# An antibody Fv against a Streptomyces condensation domain-containing protein

The starting design is an antibody Fv that sits across a strand of a condensation domain-containing protein from Streptomyces and reaches a nearby helix. All complexes here are computer models, and all outcomes are predictions rather than measurements.

Target: MFGGLGALPRPGDFGEPDVRYLPLPLGDAVRIRENMAGERKWRFGARPVIRALTYGVRPPDTDGLLTMHVSWTEPVVDEPLEQIVDRIAATLSL

Starting design: VH: EVQLQQSGAELVKPGASVKLSCTASGFTSDLYIAHWVKQRPEQGLEWIGRIFAKSGSTKYDPKFQGKATITADTSSNSAYLQLSSLTSEDTAVYYCSRQYLSSDRDYWGQGTLVTVSA VL: DIQMTQSPSSLSASLGGKVTITCKASQDIYKALAWYQHKPGKGPRLLIHYASNLAPGIPSRFSGSGSGRDYSFSISNLEPEDIATYYCLQEFGLGTFGGGTKLEIK

The predicted pose of the binder on its target:
């Protein structure tokens, strides 16, 4: 049960995070796809959009939460990077 | 476009077993969760259980423990529901669905009618 | 062991009107709630996931809201095609459907 990850504060008007609860081989998981405001790189520049994918996984014999967080800025890599992260999550084991 | 095709209607006797299939066509990923759902005549939807297809990891509603067995075969792009020790309470339409990790849409089959009759 | 209480069990409304359906969970489900439309002879159709996010291709006259244990679903500008049974489904734990709401349109 991942009853706090999806409720974390979000920056500005980047839309709602896409939160999905799903089973993974390692344990019950939450998958969060979201966009966030990044830190300014230039004094007068707009904040860059940070694109992120987070998995939180609760292995059955622990009180712990394993997290994997990947972020990027280039929208063209959204699909291939998400596929890679999804496949890594699906193969996690202890 | 992904489409789910379920196997045909079944007429079976009490005490027998039946195995229903659900096969996807179109471009698909092996990173999906397959679900099975039951609907008895004039009743609501009941969630039976699910499988993470790549690993074979399953979970079931306690009501269906021992009744239902869910499997998947990623090479044939299929998921299965086996129902054992059939009784009249198992007469229902059974739906399969899929949820791919990379997508916020799901896919549903057309349903399979199972009739348990002496 | 999450129970879902869906209300009402049936309702009747006029074309062009608005209806609201509610689901209450026995515990916090952290917005892990979907709304489905089901018509006889067809598979269920996902309308809303994560309490308020429209599924792809679903018109904006369908809406959802809520958090914690209490969730609502509404249809505005009712059309004849909206005649169906509607279900909530919690996905926080093992899946649990609400009892369903049969919608009739006069």
């Amino acid at each position: 049960m991942f009853g706090g990850l999806g409720a974390l504060p979000r920056p500005g008007d980047f839309g709602e995070p896409d939160v999905r609860y799903l089973p993974l081989p390692l344990g019950d998981a939450v998958r969060i796809r979201e966009n966030m405001a990044g830190e300014r790189k230039w004094r007068f520049g707009a904040r860059p959009v940070i694109r992120a994918l987070t998995y939180g996984v609760r292995p059955p014999d622990t009180d712990g939460l394993l997290t994997m967080h990947v972020s990027w800025t280039e929208p063209v890599v959204d699909e291939p990077l998400e596929q890679i992260v999804d496949r890594i999550a699906a193969t996690l084991s202890l | 476009e992904v489409q789910l095709q379920q196997s045909g209607a079944e007429l079976v006797k009490p005490g027998a077993s039946v195995k229903l299939s659900c096969t996807a066509s179109g471009f698909t990923s092996d990173l999906y969760i397959a679900h099975w759902v039951k609907q008895r005549p004039e009743q609501g939807l009941e969630w039976i259980g699910r499988i993470f297809a790549k690993s074979g990891s399953t979970k079931y509603d306690p009501k269906f423990q021992g009744k239902a067995t869910i499997t998947a075969d990623t090479s044939s792009n299929s998921a299965y529901l086996q129902l054992s020790s059939l009784t009249s309470e198992d007469t229902a339409v059974y739906y399969c669905s899929r949820q791919y990790l990379s997508s916020d849409r799901d896919y549903w089959g057309q349903g399979t009618l199972v009739t348990v009759s002496a | 062991d999450i129970q879902m209480t869906q209300s009402p069990s049936s309702l009747s409304a006029s074309l062009g009107g608005k209806v609201t359906i509610t689901c209450k969970a026995s515990q916090d489900i952290y917005k892990a709630l979907a709304w489905y439309q089901h018509k006889p002879g067809k598979g269920p159709r996902l309308l809303i996931h994560y309490a308020s996010n429209l599924a792809p291709g679903i018109p904006s006259r369908f809406s959802g809201s809520g958090s914690g244990r209490d969730y609502s679903f509404s249809i505005s500008n009712l059309e004849p095609e909206d005649i169906a049974t509607y279900y909530c489904l919690q996905e926080f734990g093992l899946g649990t459907f609400g009892g369903g709401t049969k919608l009739e349109i006069k």

Numbering is sequential along each chain; binder residues are marked VH or VL. The third VH loop forms backbone hydrogen bonds with target Arg20 and Arg31, while VH Ile33, Arg50 and Phe52 cover the target from Leu22 to Pro25. VH Asp30 forms a salt bridge with target Arg87 on the helix, and VL rests against target Val19, Tyr21 and the N-terminus.

## Target Tyr21 and its surroundings

Q: VL Ala32 rests against target Tyr21. What does VL Ala32Gly do?

A: Predicted binding is greatly improved, and this design becomes the parent sequence. Glycine only grazes target Tyr21, so losing the methyl group may give that ring room to settle.

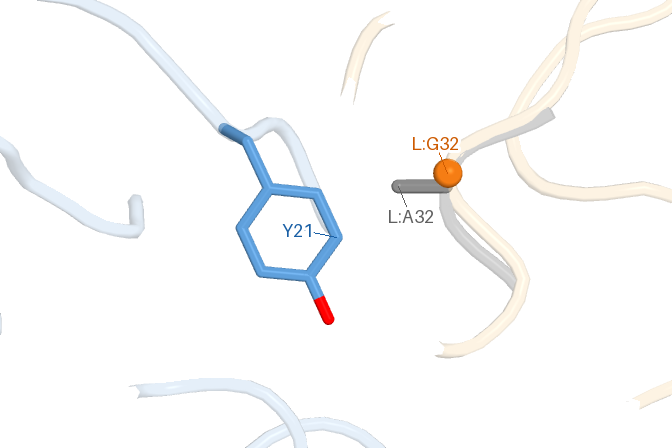
VL Ala32Gly beside target Tyr21, with the old side chain gray, the new one orange and target residues blue. These views use one predicted model apiece and draw its polar contacts as dashes; the discussion ignores those that don't recur across predictions.

Q: VH Phe52 covers target Leu24, Pro25 and Ala90, VH Ser103 has a backbone hydrogen bond to target Arg20, and VL Gly32 grazes target Tyr21. How does VH Phe52Tyr + VH Ser103Gly + VL Gly32Arg fare?

A: It ranks far worse than the parent sequence, with no reliable placement on the target. Arginine may crowd target Tyr21, though its effect is not isolated.

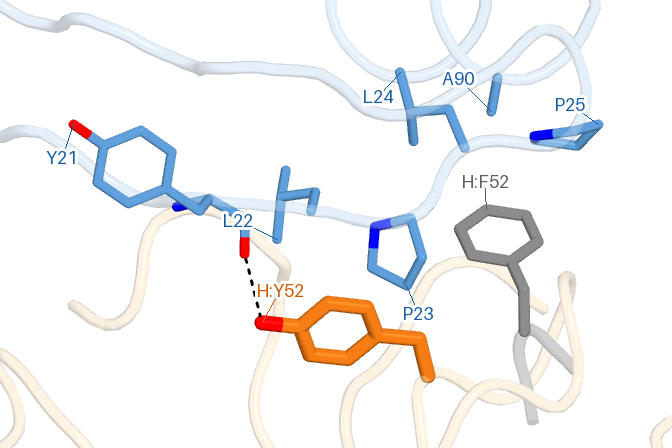
VH Phe52Tyr with target Leu24, Pro25 and Ala90.

Q: VL Tyr30 makes a backbone hydrogen bond to target Tyr21. What follows from VL Tyr30Asp?

A: Predicted binding is reduced, so the parent sequence stays. Aspartate keeps that bond and adds hydrogen bonding to target Tyr21, while VL Tyr50 gains contact with target Tyr21 and VL Phe92 with target Met1. These gains do not explain the decline.

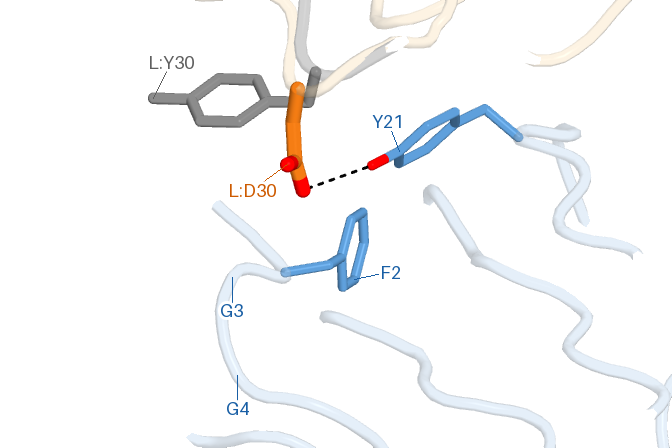
VL Tyr30Asp with target Gly3 and Tyr21.

Q: VH Ser55 touches target Pro25, while VL Tyr30 and Phe92 meet target Tyr21. What about VH Ser55Asp + VL Tyr30Asp + VL Phe92Tyr?

A: The design scores far below the parent sequence, and its docking is uncertain. A charge against the nonpolar proline is one possible cost.

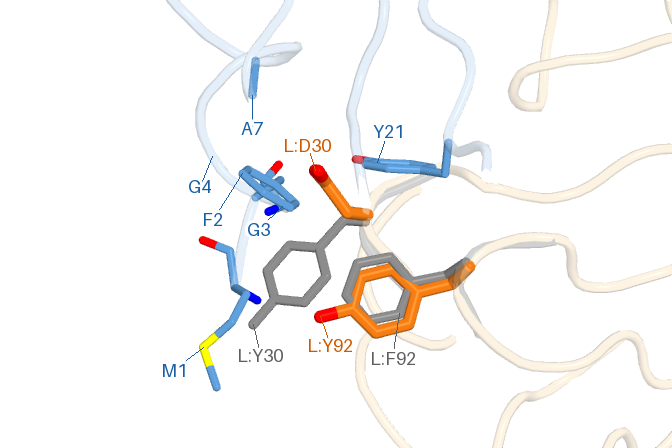
VL Phe92Tyr + VL Tyr30Asp overlaid on the earlier pose, with target Met1, Gly3 and Tyr21.

Q: VL Tyr50 lies against target Val19. What is the effect of VL Tyr50Met?

A: The modelled interface deteriorates sharply. Methionine touches target Val19 and Tyr21, and VL Phe92 reaches target Met1, but VL Asn53 loses its hydrogen bond to the backbone of target Pro17. The rigid ring may position this loop better than a flexible chain.

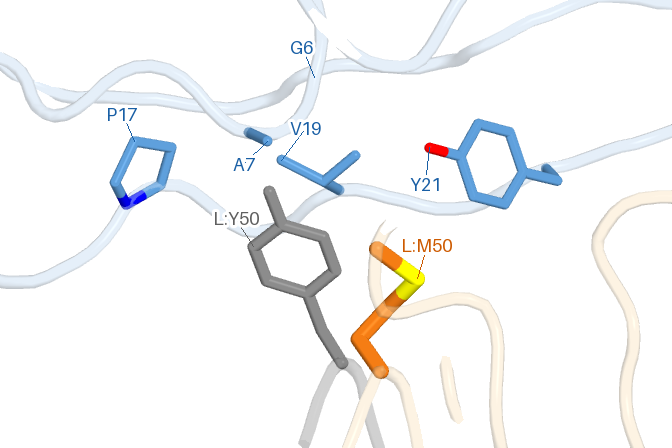
VL Tyr50Met with target Pro17, Val19 and Tyr21.

## Along the strand, from target Asp18 to Pro25

Q: VH Ser55 touches target Pro25, and VH Ser57 has no lasting contact. Where does VH Ser55Ala + VH Ser57Asp rank?

A: It ranks better, and both mutations enter the parent sequence. Alanine stays against target Pro25, while aspartate brushes target Leu24 and Pro25. A small nonpolar group plausibly suits the proline ring, but either mutation could be responsible.

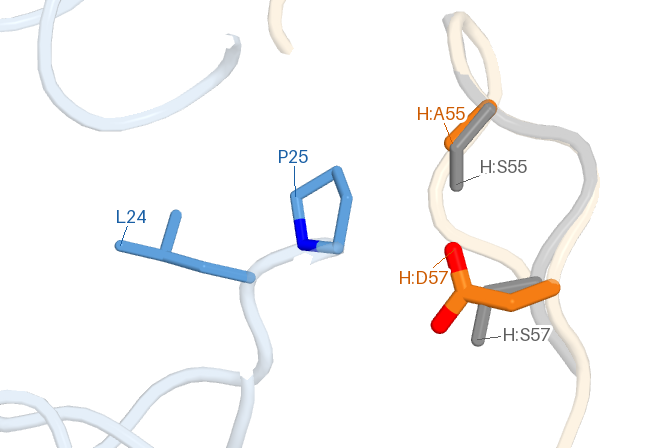
VH Ser55Ala + VH Ser57Asp with target Leu24 and Pro25.

Q: VH Arg50 contacts target Pro23, VH Asp57 brushes target Leu24 and Pro25, and VL Tyr50 contacts target Val19. What comes of VH Arg50Gly + VH Asp57Glu + VL Tyr50Leu?

A: Predicted binding is greatly reduced, and no dependable complex emerges. Losing the long arginine and the aromatic ring may remove support along the strand.

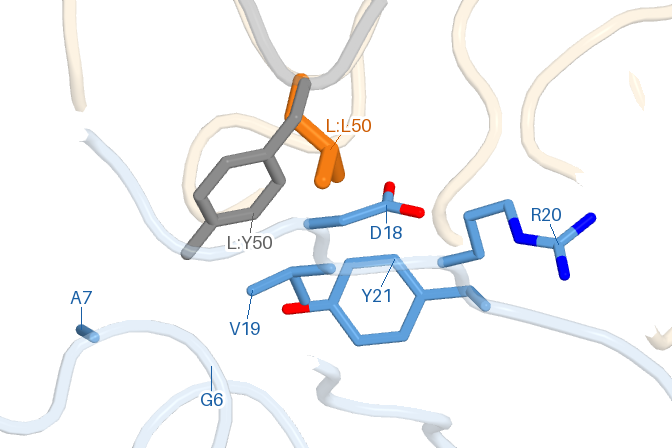
VL Tyr50Leu overlaid on the earlier pose, with target Val19 and Tyr21.

Q: VH Ser103 has a backbone hydrogen bond to target Arg20, and VH Asp104 lies near the similarly charged target Asp18. What does VH Ser103Gln + VH Asp104Tyr do?

A: The pair is predicted to be harmful. Glutamine keeps the backbone bond, and tyrosine touches target Asp18 and Arg33 and hydrogen bonds to target Glu82. VH Lys59 also gains a salt bridge with target Asp28. These seemingly favorable contacts leave the result unexplained.

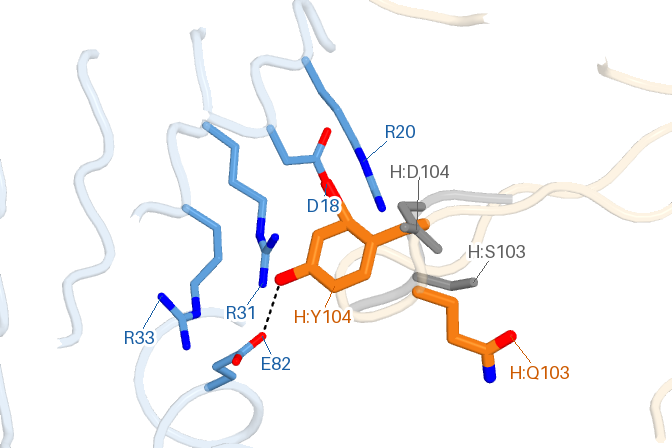
VH Ser103Gln + VH Asp104Tyr with target Asp18, Arg20, Arg33 and Glu82.

Q: VH Arg50 meets target Pro23, and VH Phe52 meets target Pro25 and Ala90. VH Leu101 touches target Leu22 and Asp86, with backbone bonds to target Arg20 and Arg31. How does VH Arg50Tyr + VH Phe52Ser + VH Leu101Gly compare?

A: It scores far below the parent sequence and cannot be placed with confidence. Serine and glycine probably strip away central hydrophobic packing.

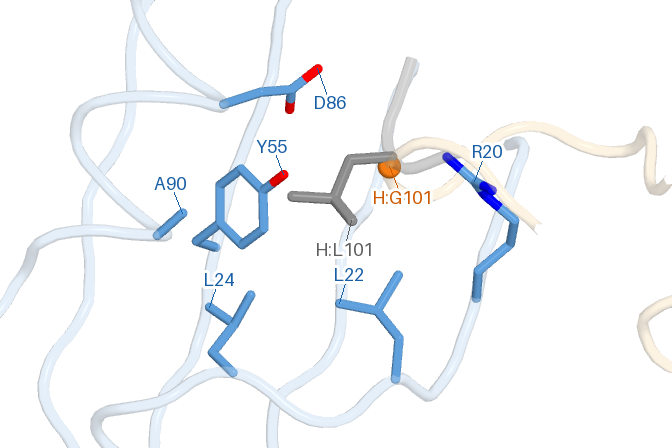
VH Leu101Gly overlaid on the earlier pose, with target Arg20, Leu22 and Asp86.

## The target's N-terminus

Q: VL Tyr30 touches target Gly3 and has a backbone bond to target Tyr21, which VL Phe92 also contacts. VL Gly95 has no regular partner on the target. What happens with VL Tyr30Asp + VL Phe92Met + VL Gly95Trp?

A: The modelled interface improves, and all three mutations carry forward. Aspartate keeps the backbone bond and adds hydrogen bonds to target Tyr21 and the backbone of target Gly3. Methionine rests on target Tyr21, while tryptophan makes no persistent target contact. VH Phe52, VH Gln99 and VL Tyr50 gain contact with target Leu24, Leu22 and Tyr21, respectively.

Since VL Tyr30Asp alone ranks worse in an earlier parent sequence, the gain probably depends on the other changes, perhaps through a subtle reseating of the Fv.

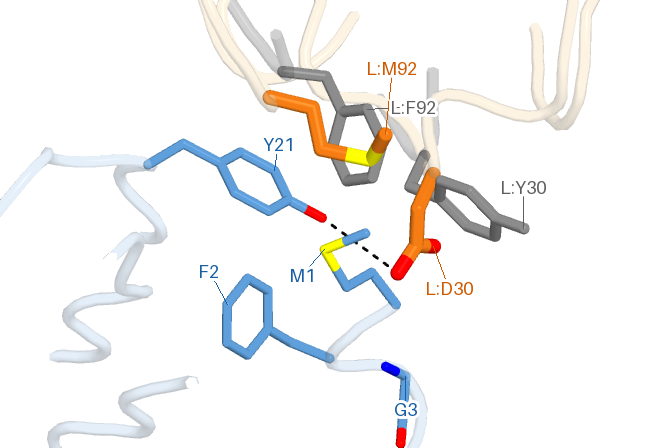
VL Tyr30Asp + VL Phe92Met with target Met1, Gly3 and Tyr21.

## Across the helix and strand

Q: VH Leu31 lies on target Asp86 and Arg87, VH Ile33 on target Leu22 and Pro23, and VL Tyr50 on target Val19 and Tyr21. What about VH Leu31Glu + VH Ile33Phe + VL Tyr50Val?

A: This ranks far worse, without a trustworthy binding position. Glutamate may repel target Asp86, phenylalanine may crowd the strand, and valine may cover too little of it.

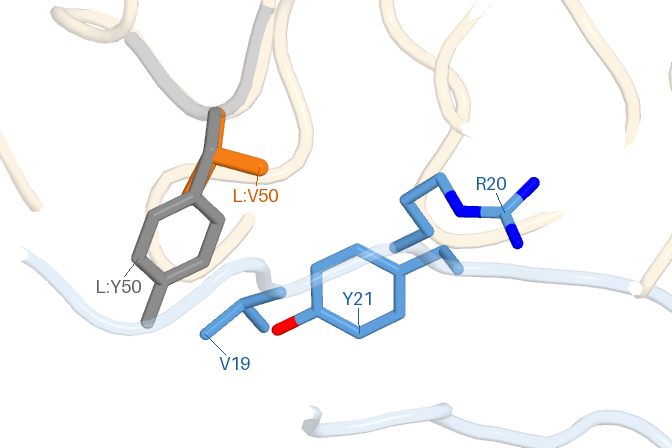
VL Tyr50Val overlaid on the earlier pose, with target Val19, Arg20 and Tyr21.

Q: VH Arg50 touches target Pro23, VH Ala55 touches target Pro25, and VH Asp104 is near target Asp18. How does VH Arg50Lys + VH Ala55Trp + VH Asp104Phe fare?

A: The combination is predicted to be very harmful and leaves the docking unresolved. Tryptophan may be too bulky beside target Pro25, though the other mutations could contribute.

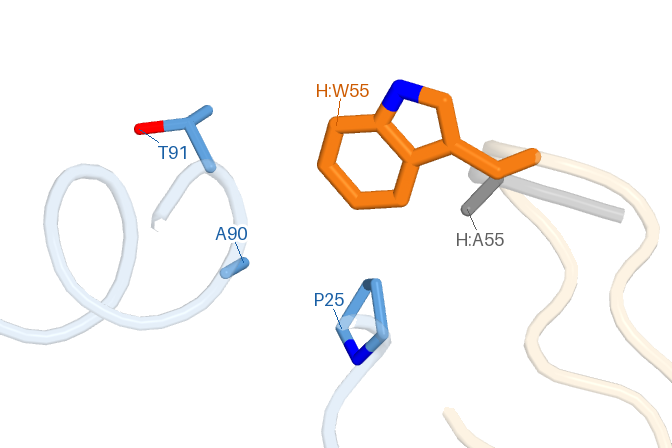
VH Ala55Trp with target Pro25, Ala90 and Thr91.

Q: VH Leu31 contacts target Asp86 and Arg87. VH Tyr100 and Leu101 form backbone bonds with target Arg20, and the leucine also bonds to target Arg31 and touches target Leu24 and Asp86. What follows from VH Leu31Gly + VH Tyr100Gln + VH Leu101Met?

A: Predicted binding is greatly reduced, and the complex has no reliable arrangement. Lost helix packing and a reshaped third VH loop are both plausible causes.

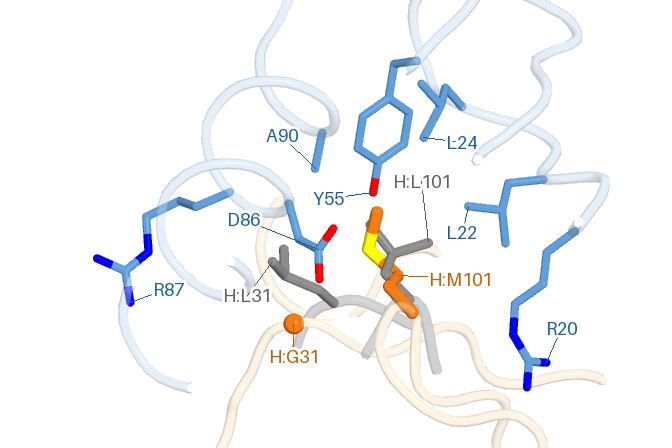
VH Leu101Met + VH Leu31Gly with target Arg20, Leu24, Asp86 and Arg87.

Q: VH Ser103 has a backbone hydrogen bond to target Arg20. What does VH Ser103Asp change?

A: Predicted binding is essentially unchanged, and the parent sequence keeps serine. The bond persists, perhaps because it needs no particular side chain, although VL Asp30 loses its bond to the backbone of target Gly3.

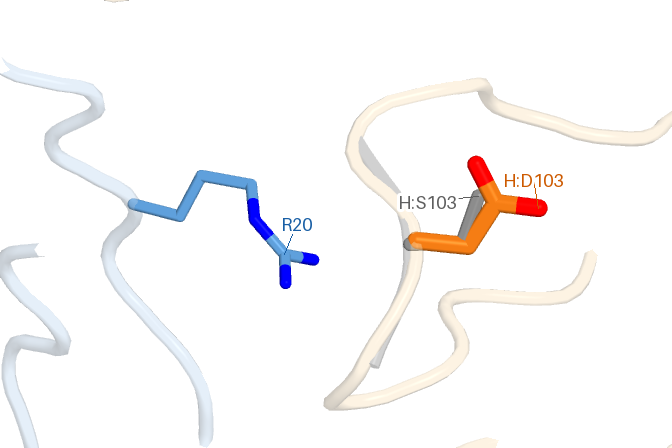
VH Ser103Asp with target Arg20.

Q: VH Leu31 meets target Asp86 and Arg87, and VH Ile33 meets target Leu22 and Pro23. Where does VH Leu31Gln + VH Ile33Trp rank?

A: It scores far below the parent sequence, with no convincing fit to the target. Tryptophan may overfill the space by the strand, and polar glutamine may pack less well than leucine.

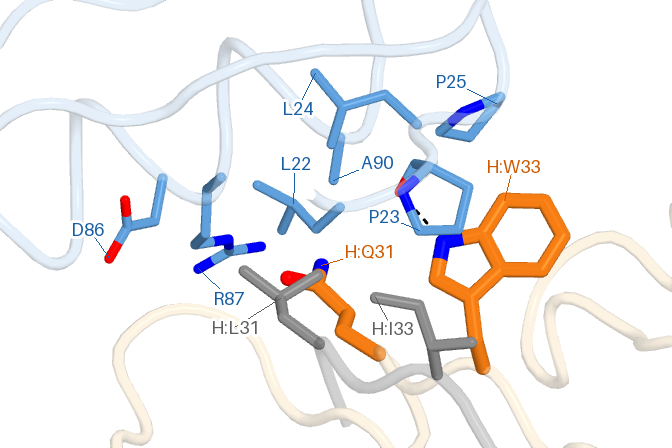
VH Leu31Gln + VH Ile33Trp with target Leu22, Pro23, Asp86 and Arg87.

## The whole interface

The best design overall carries VH Ser55Ala + VH Ser57Asp + VL Tyr30Asp + VL Ala32Gly + VL Phe92Met + VL Gly95Trp. It ranks far better than the start, and its interface is confidently predicted.

Final design: VH: EVQLQQSGAELVKPGASVKLSCTASGFTSDLYIAHWVKQRPEQGLEWIGRIFAKAGDTKYDPKFQGKATITADTSSNSAYLQLSSLTSEDTAVYYCSRQYLSSDRDYWGQGTLVTVSA VL: DIQMTQSPSSLSASLGGKVTITCKASQDIDKGLAWYQHKPGKGPRLLIHYASNLAPGIPSRFSGSGSGRDYSFSISNLEPEDIATYYCLQEMGLWTFGGGTKLEIK

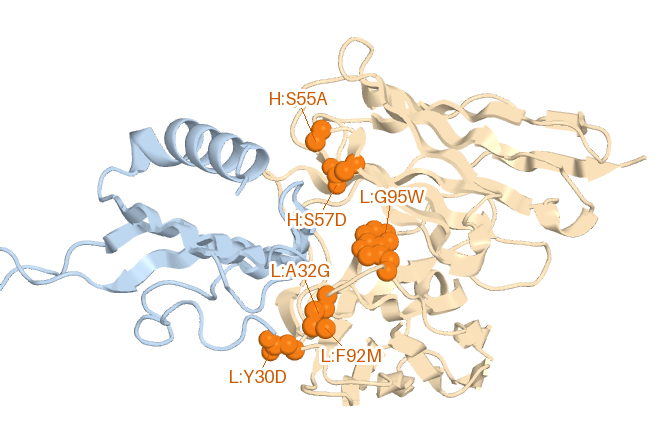
The final complex, with the target pale blue, the binder pale orange and side chains that differ from the start as orange spheres.

The predictions favor a binder that holds target Arg20 through backbone hydrogen bonds from VH Tyr100, Leu101 and Ser103. Around these, hydrophobic VH Leu31, Ile33, Phe52 and Leu101 cover the strand and helix, VH Arg50 rests on target Pro23, and acidic VH Asp30 pairs with target Arg87. Near target Val19 and Tyr21, single mutations support glycine at VL 32 and aromatic tyrosine at VL 50. Small VH Ala55 with Asp57, and VL Asp30 with Met92 and Trp95, are favored only as groups.

Combined mutations suggest avoiding bulk at VL 32, VH 33 and VH 55, and avoiding cutting back VH 31, 50, 52 or 101. Extra contacts alone do not ensure better predicted binding.